Designing a Binder for Gluconolactonase, One Side Chain at a Time

How does a small protein hold a surface that is greasy in some places and strongly charged in others? That is the problem posed by this site on gluconolactonase from Pirellulaceae. Isoleucine, methionine, phenylalanine and proline offer nonpolar patches, while arginines and lysines stand among them, and a few acidic residues and small, bare glycines complete the surface. A binder must cover the greasy parts and answer the charges without burying a charge that has no partner.

The target chain, which may be one domain of the full protein, is: MSVSLFALSLAGPTVSYADKPAAEAEKTETISVFSAATMEVPPAFKRAEAKSRIIEHEFQAKAGDGDDAQTARVTMMAAGGDVDANIKRWQGQFAGGDPEQQKTEAMKIGDWQVHLVDVNGSFAERMGGGPFAGGKVVERKDYAMTGAILVHPEGRKYFVKMIGPAAVVKANREAFVKMIKSIEK

The binder is a 67-residue minibinder built from three helices, and it starts as: MSALEEMEEAYRRALENLDDEAAFADFMAAMERLKREYEENGDYMDFLFYDLYDFVYHERKKKRRRR

This is the structural model for those sequences.
């Protein structure tokens, strides 16, 4: 037995099987926001490797079973700009969609001003014109985003976005909102 | 240095030096290089990169208006 179970290295009785990984499936991950507050990431959101160091945290949200499983990205990063301008730009990244599902909310949680945004439709990368002239247009049909802009009392902004197939985003919206509302300092 | 790393550094410089036209031009060029590399590989431009452009551009406009 080349790689032994760690049980052989334990001096006393092992941690009981009652402490086993079943709790891991329910474990909440606490993250820091600006070293000023925390959020509680639900266990349904599985940590993933961020594609850029500008993305502070990335998680994967899922819906469906087996071969029908689909995923959405949950990304978190410091950002800025005008709140209304960002919301309009996010909304402009989607075309079509159900107007009844296009929503914005503003709320105060502790000292934080929080903006929630829901959009849906065909997500298109806007590659022509503007600062990124030329290139291909790539379209993702039946997509959605639930996004949050968290405004610290001193004015810094933190962006939290869940984007992916609309069914996945819808299935995970409640968990996302609960995570946002857990912002605590 | 990769196109992604180059963009990340150019972003930092542009954001830290809002009145520097060369820093902004370098950021725009780095973003365009990254977009082209993604397209050549059949990859999607990361949706977050548009937030970075908007942030830098908006902050530059704010700084010019504060006069």
């Amino acid at each position: 037995m080349s790689v032994s179970l760690f049980a052989l290295s334990l001096a006393g009785p092992t941690v009981s099987y009652a402490d086993k990984p079943a709790a891991e499936a329910e474990k909440t991950e606490t993250i820091s926001v600006f070293s000023a507050a925390t959020m509680e990431v639900p266990p349904a959101f599985k940590r993933a490797e961020a594609k850029s160091r500008i993305i502070e945290h990335e998680f994967q949200a899922k819906a469906g079973d087996g071969d029908d499983a689909q995923t959405a990205r949950v990304t978190m990063m410091a950002a800025g700009g005008d709140v209304d301008a960002n919301i309009k730009r996010w909304q402009g990244q989607f075309a079509g969609g159900d107007p009844e599902q296009q929503k914005t909310e503003a709320m105060k949680i502790g000292d934080w001003q929080v903006h929630l945004v829901d959009v849906n439709g065909s997500f298109a990368e806007r590659m022509g014109g503007g600062p990124f002239a030329g290139g291909k247009v790539v379209e993702r049909k039946d997509y959605a985003m639930t996004g949050a802009i968290l405004v610290h009392p001193e004015g810094r902004k933190y962006f939290v976005k869940m984007i992916g197939p609309a069914a996945v985003v819808k299935a995970n919206r409640e968990a996302f909102v609960k995570m946002i509302k857990s912002i605590e300092k | 240095m990769s196109a992604l790393e180059e963009m990340e550094e150019a972003y930092r410089r542009a954001l830290e030096n809002l009145d520097d036209e060369a820093a902004f031009a370098d950021f725009m060029a780095a973003m365009e290089r990254l977009k082209r590399e993604y397209e050549e590989n059949g990859d999607y431009m990361d949706f977050l990169f548009y937030d970075l452009y908007d942030f830098v551009y908006h902050e530059r406009k704010k700084k010019r208006r504060r006069r």

No measured affinities support what follows; the structures and the binding outcomes are all computed predictions. Each mutant is compared with the incumbent, the best design so far.

Up, down, or flat: predicted binding after the mutation glutamate 8 to glutamine? Down, by a wide margin, so the incumbent stays. In the incumbent, Glu8 on helix 1 forms a salt bridge with target Arg53, hydrogen-bonds to Ser52 and to the backbone of Arg53, and rests against Ile54. Glutamine is nearly the same size but has no charge, so the lost attraction to Arg53 probably matters. The model settles on no reliable placement for this mutant, so its new contacts are unknown.

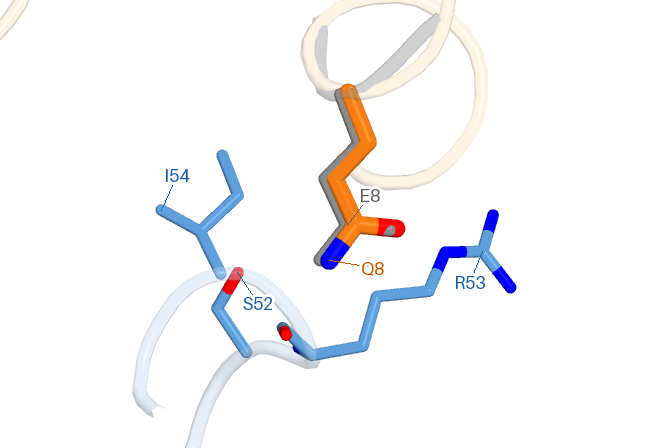
Glutamate 8 to glutamine, near target residues Ser52, Arg53 and Ile54; the old side chain is gray, the new one orange and the target's residues blue. Only one of the repeated predictions is pictured each time, with dashes for its possible hydrogen bonds; only those that persist from model to model count as bonds in the text.

Is predicted binding preserved, improved, or reduced following glutamate 8 to histidine? Reduced, again by a wide margin, and the incumbent is unchanged. The same salt bridge and hydrogen bonds are at stake. Histidine brings a ring but no negative charge, which suits a site beside Arg53 poorly. Here too the model gives no trustworthy placement to inspect.

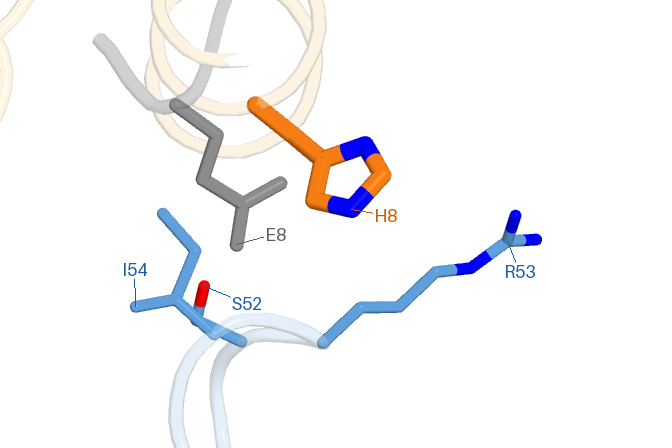
Glutamate 8 to histidine, with target residues Ser52, Arg53 and Ile54.

Is the histidine 58 to arginine mutant predicted to bind the target more tightly than the incumbent? No; predicted binding is much weaker, and His58 is kept. This residue is on helix 3, where it lies against target Gly81 and Asp82. An arginine near an aspartate might look attractive on paper, yet the computed complex has no dependable arrangement, so the contacts cannot say why the change fails to help.

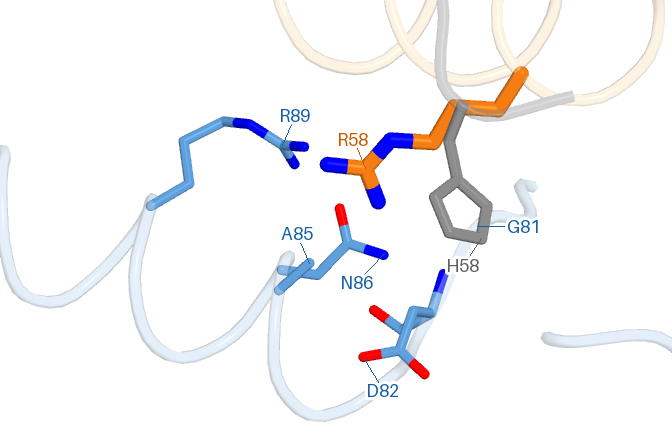
Histidine 58 to arginine, with target residues Gly81, Asp82, Ala85, Asn86 and Arg89.

Gain, loss, or neutral: which label fits the predicted binding of the phenylalanine 55 to glutamate mutant? Loss, and a large one; the incumbent stands. Phe55, on helix 3, covers target Ala79 and Gly80. Glu55 keeps only Gly80. Elsewhere, Leu48 loses Ile55, Leu52 loses Met77, and Tyr50 exchanges Phe132 for Glu125. A likely reason is that a charged side chain finds no partner on this small, nonpolar patch.

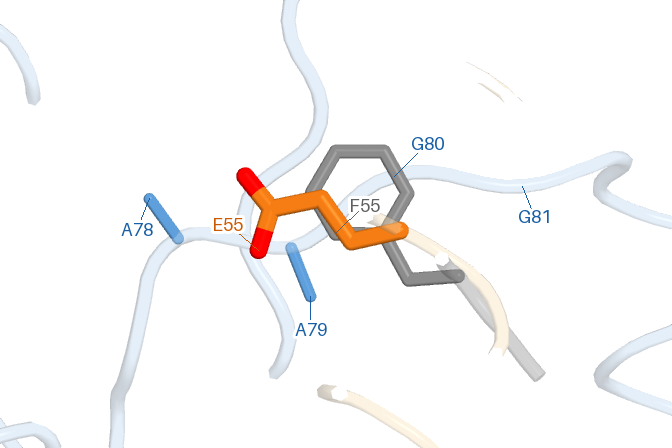
Phenylalanine 55 to glutamate, with target residues Ala78, Ala79, Gly80 and Gly81.

Up, down, or flat: predicted binding after glutamate 32 to arginine? Up, and the mutant becomes the incumbent, so Arg32 is carried forward. Glu32, on helix 2, makes only glancing contact with target Pro131, Phe132 and Ala133. Arg32 rests firmly on Phe132. The longer arginine side chain may simply cover more of that ring.

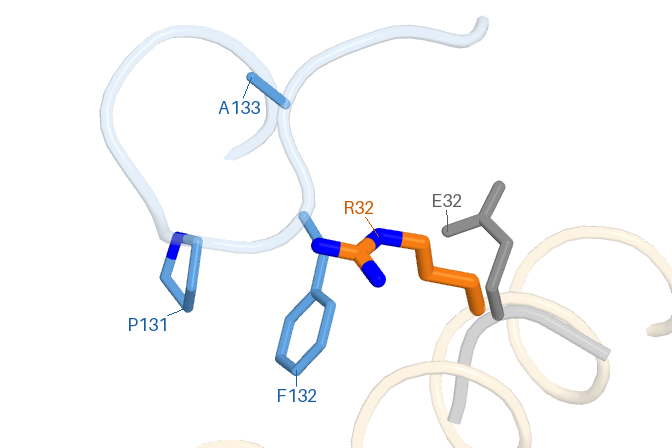
Glutamate 32 to arginine, with target residues Pro131, Phe132 and Ala133.

Is predicted binding preserved, improved, or reduced following lysine 35 to asparagine? Reduced, and Lys35 remains. From helix 2, this lysine lies along target Met127 and Phe132, and its side chain hydrogen-bonds to the backbone of Gly134. Asn35 merely grazes Met127, and binder Tyr44 also loses Val138. Asparagine is probably too short to do the lysine's work.

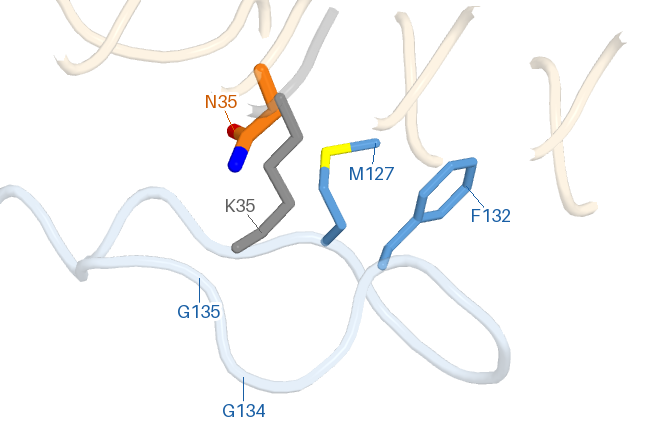
Lysine 35 to asparagine, with target residues Met127, Phe132, Gly134 and Gly135.

Is the phenylalanine 55 to glycine mutant predicted to bind more tightly than the incumbent? No; predicted binding is weaker, and Phe55 stays. The ring's contacts with target Ala79 and Gly80 shrink to a light brush against Gly80 and Gly81. There are compensations elsewhere, including a salt bridge from Asp43 to Lys51, but Lys35 loses Met127 and its hydrogen bond to the backbone of Gly134. The plainest inference is that glycine, with no side chain, leaves the patch uncovered.

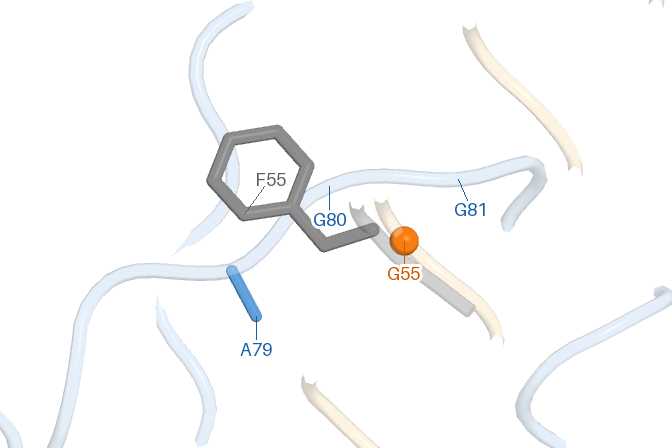
Phenylalanine 55 to glycine, with target residues Ala79, Gly80 and Gly81.

Gain, loss, or neutral: which label fits the predicted binding of the glutamate 8 to valine mutant? Loss, by a large margin, and Glu8 is retained. Valine is nonpolar and could in principle suit Ile54, but it can neither pair with target Arg53 nor hydrogen-bond to Ser52. No reliable placement emerges. Glutamine, histidine and valine differ greatly from one another; what they share is the absence of a negative charge, which is the likeliest common cause.

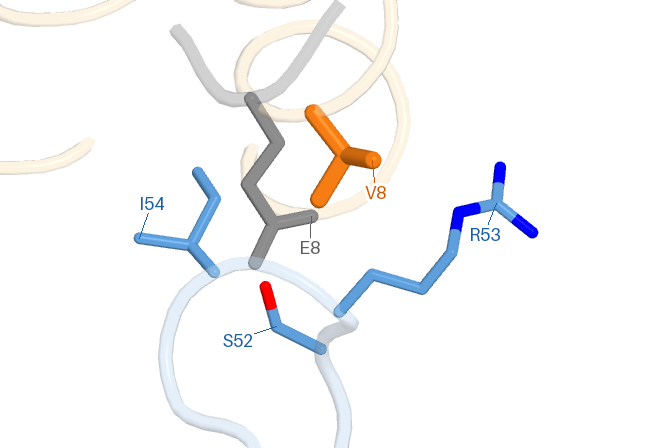
Glutamate 8 to valine, with target residues Ser52, Arg53 and Ile54.

Up, down, or flat: predicted binding after leucine 48 to isoleucine? Up, so Ile48 joins Arg32 in the new incumbent. On helix 3, Leu48 touches target Ile55, Thr75 and Met77; Ile48 keeps Ile55 and Met77. Around it, Leu4 and Met45 reach Ser52, and the backbone of Tyr44 hydrogen-bonds to Arg73, while Asp46 gives up its salt bridge with Arg73. The two side chains are equally nonpolar and alike in size, and this mixed exchange does not clearly explain the improvement.

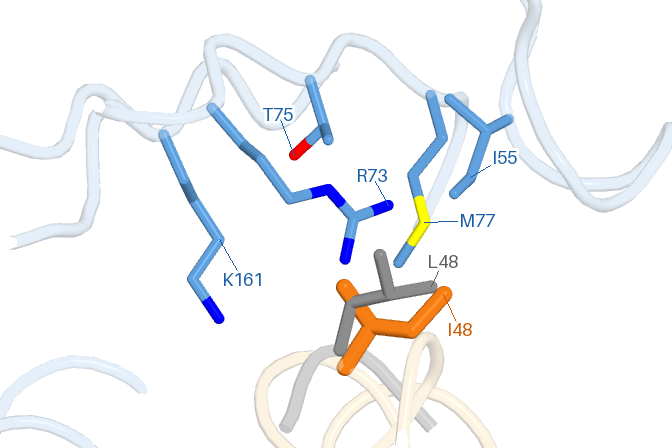
Leucine 48 to isoleucine, with target residues Ile55, Arg73, Thr75, Met77 and Lys161.

Is predicted binding preserved, improved, or reduced following aspartate 46 to tyrosine, aspartate 54 to glutamine, phenylalanine 55 to tyrosine and histidine 58 to threonine together? Reduced, and none of the four is kept. Tyr46 loses the salt bridge with target Arg140 and moves onto Met127. Gln54 still lies against Arg89 but cannot form the salt bridge Asp54 made. Tyr55 keeps Ala79 and Gly80, and Thr58 keeps Gly81. Losing two negative charges beside arginines may well contribute, though the set cannot show which mutation costs most.

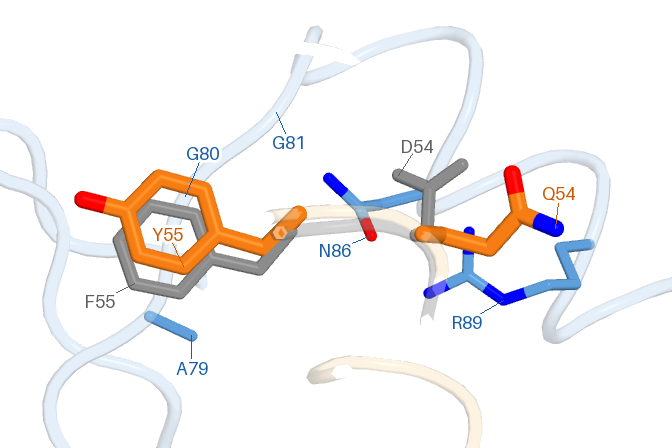
Phenylalanine 55 to tyrosine and aspartate 54 to glutamine, with target residues Ala79, Gly80, Gly81, Asn86 and Arg89.

Is the lysine 62 to glutamate mutant predicted to bind more tightly than the incumbent? No; predicted binding is much weaker, and Lys62 stays for now. Position 62, on helix 3, has no steady target contact before or after. Asp46 regains its salt bridge with target Arg73, while Leu4 and Met45 lose Ser52. Nothing in these contacts accounts for so large a drop.

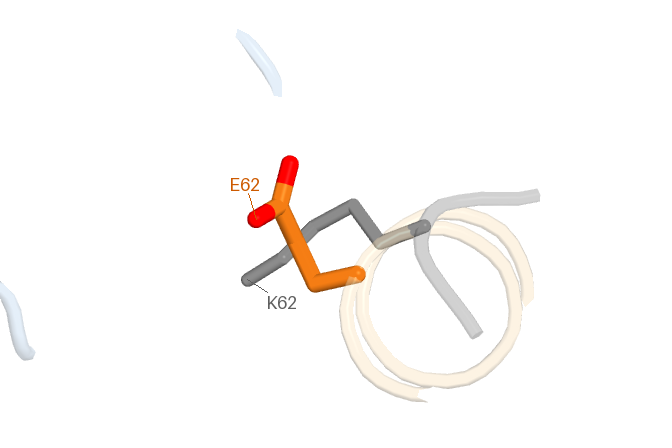
Lysine 62 to glutamate, with no target residue close enough to be drawn.

Gain, loss, or neutral: which label fits the predicted binding of the mutant with lysine 35 to alanine, glutamate 39 to alanine, isoleucine 48 to glutamate and phenylalanine 49 to glutamate? Loss, and the incumbent stands. Ala35 gives up Phe132 and the hydrogen bond to Gly134's backbone; Ala39 gives up Gly135 and a hydrogen bond to Lys136's backbone. Glu48 gains a salt bridge with target Lys161, and Glu49 leaves Phe132 for Lys51. The whole binder also shifts. New charge pairing evidently does not repay the combined losses, but no single mutation can be blamed.

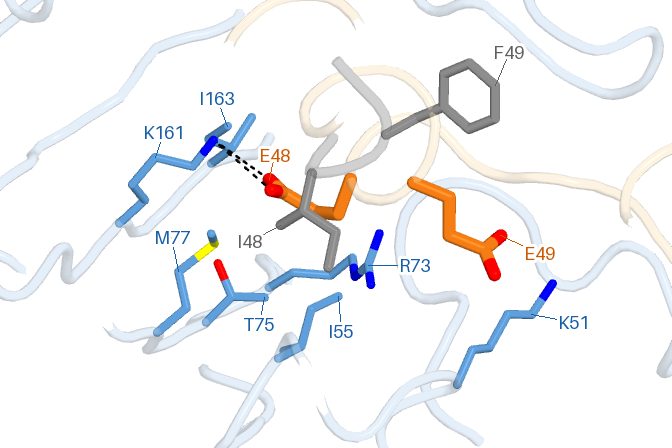
Isoleucine 48 to glutamate and phenylalanine 49 to glutamate, with target residues Lys51, Ile55, Arg73, Thr75, Met77, Lys161 and Ile163.

Up, down, or flat: predicted binding after isoleucine 48 to phenylalanine? Down, so Ile48 stays. Yet Phe48 touches more of the target, adding Ser52 and Ile54 to Ile55 and Met77. Meanwhile, Met45 loses Ser52 and Asp46 loses its salt bridge with Arg140. Perhaps the larger ring disturbs its neighbours; the local contacts alone would not suggest a loss.

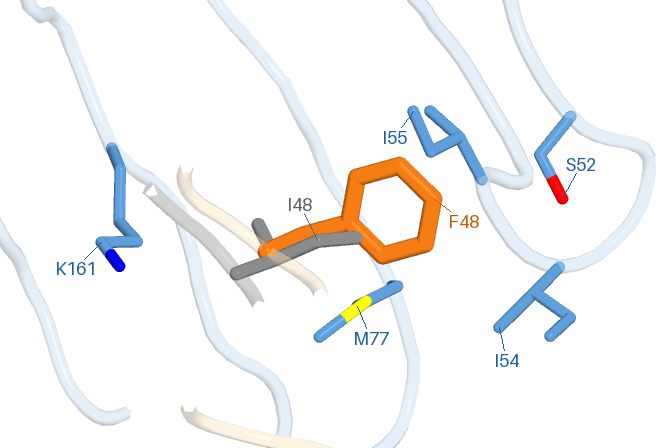
Isoleucine 48 to phenylalanine, with target residues Ser52, Ile54, Ile55, Met77 and Lys161.

Is predicted binding preserved, improved, or reduced following lysine 35 to arginine? Reduced, and heavily, so Lys35 stays. The positive charge survives, but Arg35 leaves target Phe132, loses the hydrogen bond to Gly134's backbone, and settles against Met127 and Gly135. Glu39 loses Gly135 as well. Arginine's bulkier end group may not fit where lysine does.

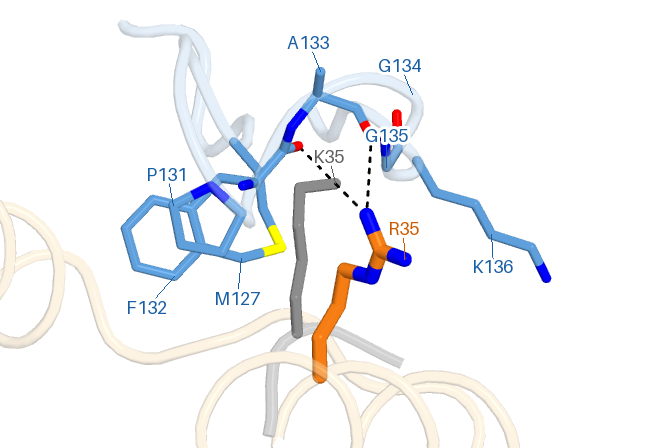
Lysine 35 to arginine, with target residues Met127, Pro131, Phe132, Ala133, Gly134, Gly135 and Lys136.

Is the arginine 12 to glutamate mutant predicted to bind more tightly than the incumbent? No; predicted binding is weaker, and Arg12 remains. Arg12, on helix 1, has no steady target contact, whereas Glu12 forms a salt bridge with Arg53. That is sensible pairing of opposite charges, but Leu4 loses Ser52 and Glu39 loses Gly135. Whether those losses outweigh the new bridge is not something the contacts settle.

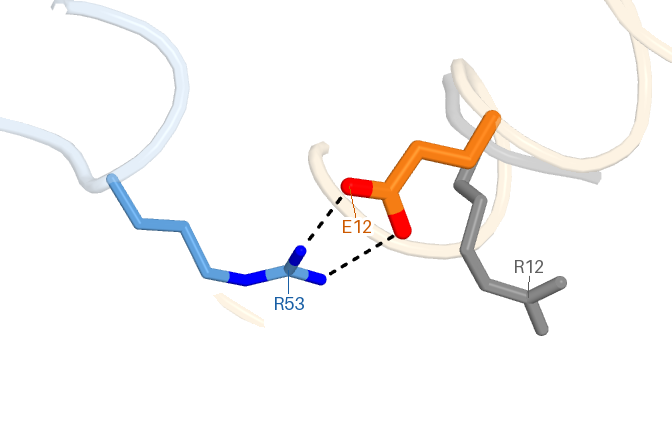
Arginine 12 to glutamate, with target residue Arg53.

Gain, loss, or neutral: which label fits the predicted binding of the mutant combining arginine 12 to glutamate, phenylalanine 47 to tyrosine, isoleucine 48 to phenylalanine and lysine 62 to glutamate? Gain, and all four are carried forward. Glu12 pairs with target Arg53, Tyr47 adds Glu125 to its contacts with Arg73, Phe123 and Ile163, Phe48 spans Ser52, Ile54, Ile55 and Met77, and Glu62 now reaches Ala85. Three of these mutations are predicted to weaken binding when made alone. Here the binder shifts, which may let them fit together, but the credit cannot be divided, even to Tyr47.

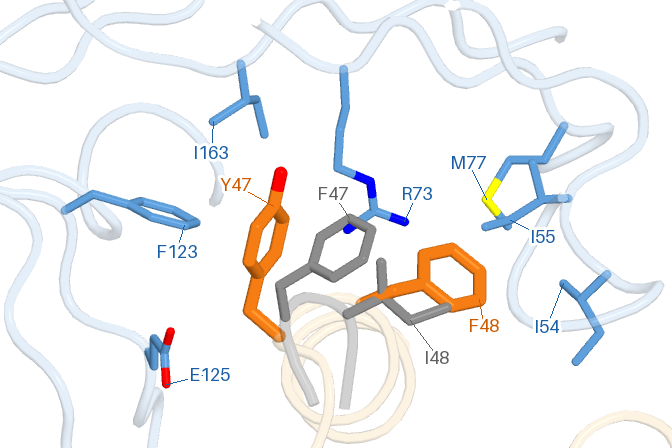
Phenylalanine 47 to tyrosine and isoleucine 48 to phenylalanine, with target residues Ile54, Ile55, Arg73, Met77, Phe123, Glu125 and Ile163.

Up, down, or flat: predicted binding after tyrosine 44 to arginine, leucine 52 to tyrosine, tyrosine 53 to glutamate and glutamate 59 to isoleucine? Down, by a wide margin, and all four are dropped. Arg44 sits near target Arg140, a like charge, though it hydrogen-bonds to Tyr143. Tyr52 loses Ile54, Glu53 loses its firm hold on Gly129, Pro131 and Phe132, and Ile59 has no steady contact. The binder adopts a different placement. Lost nonpolar cover probably contributes, but the mutations cannot be separated.

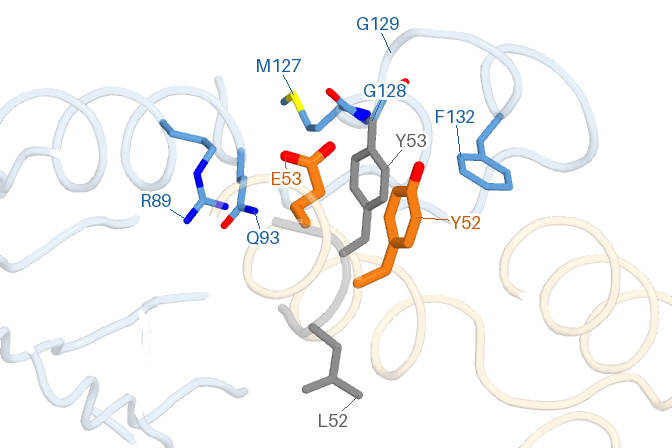
Tyrosine 53 to glutamate and leucine 52 to tyrosine, with target residues Arg89, Gln93, Met127, Gly128, Gly129 and Phe132.

The best design overall is therefore the incumbent carrying Glu12, Arg32, Tyr47, Phe48 and Glu62, predicted to bind far better than the starting design: MSALEEMEEAYERALENLDDEAAFADFMAAMRRLKREYEENGDYMDYFFYDLYDFVYHERKEKRRRR

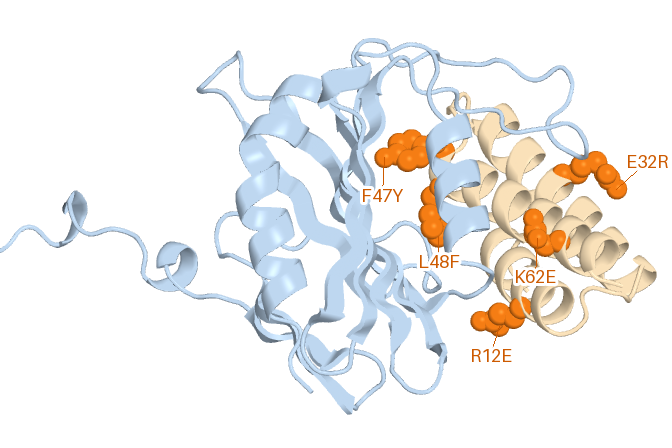
The whole final complex, with the target pale blue, the binder pale orange and the side chains that differ from the start shown as orange spheres.

What does this target want from a binder? The predictions favor a negative charge at position 8, facing Arg53; every replacement tried there is costly. They favor lysine at 35, beside Phe132 and the Gly134 backbone, over asparagine or arginine. At 55, a large aromatic suits Ala79 and Gly80 better than glutamate or glycine; tyrosine is tried only in company. At 32, arginine over Phe132 is the better choice.

Position 48 favors a nonpolar side chain against Ile55 and Met77, but the best one depends on its surroundings: isoleucine helps alone, phenylalanine only within a combination. Glutamate at 12 and 62 likewise helps only in that company. Keeping aspartate at 46 and 54 near the arginines, and nonpolar cover at 52 and 53, looks prudent, though those positions are tested only in groups. Avoid arginine at 58, avoid trading a working charge pair for a neutral side chain, and do not assume that an extra contact brings a gain in predicted binding.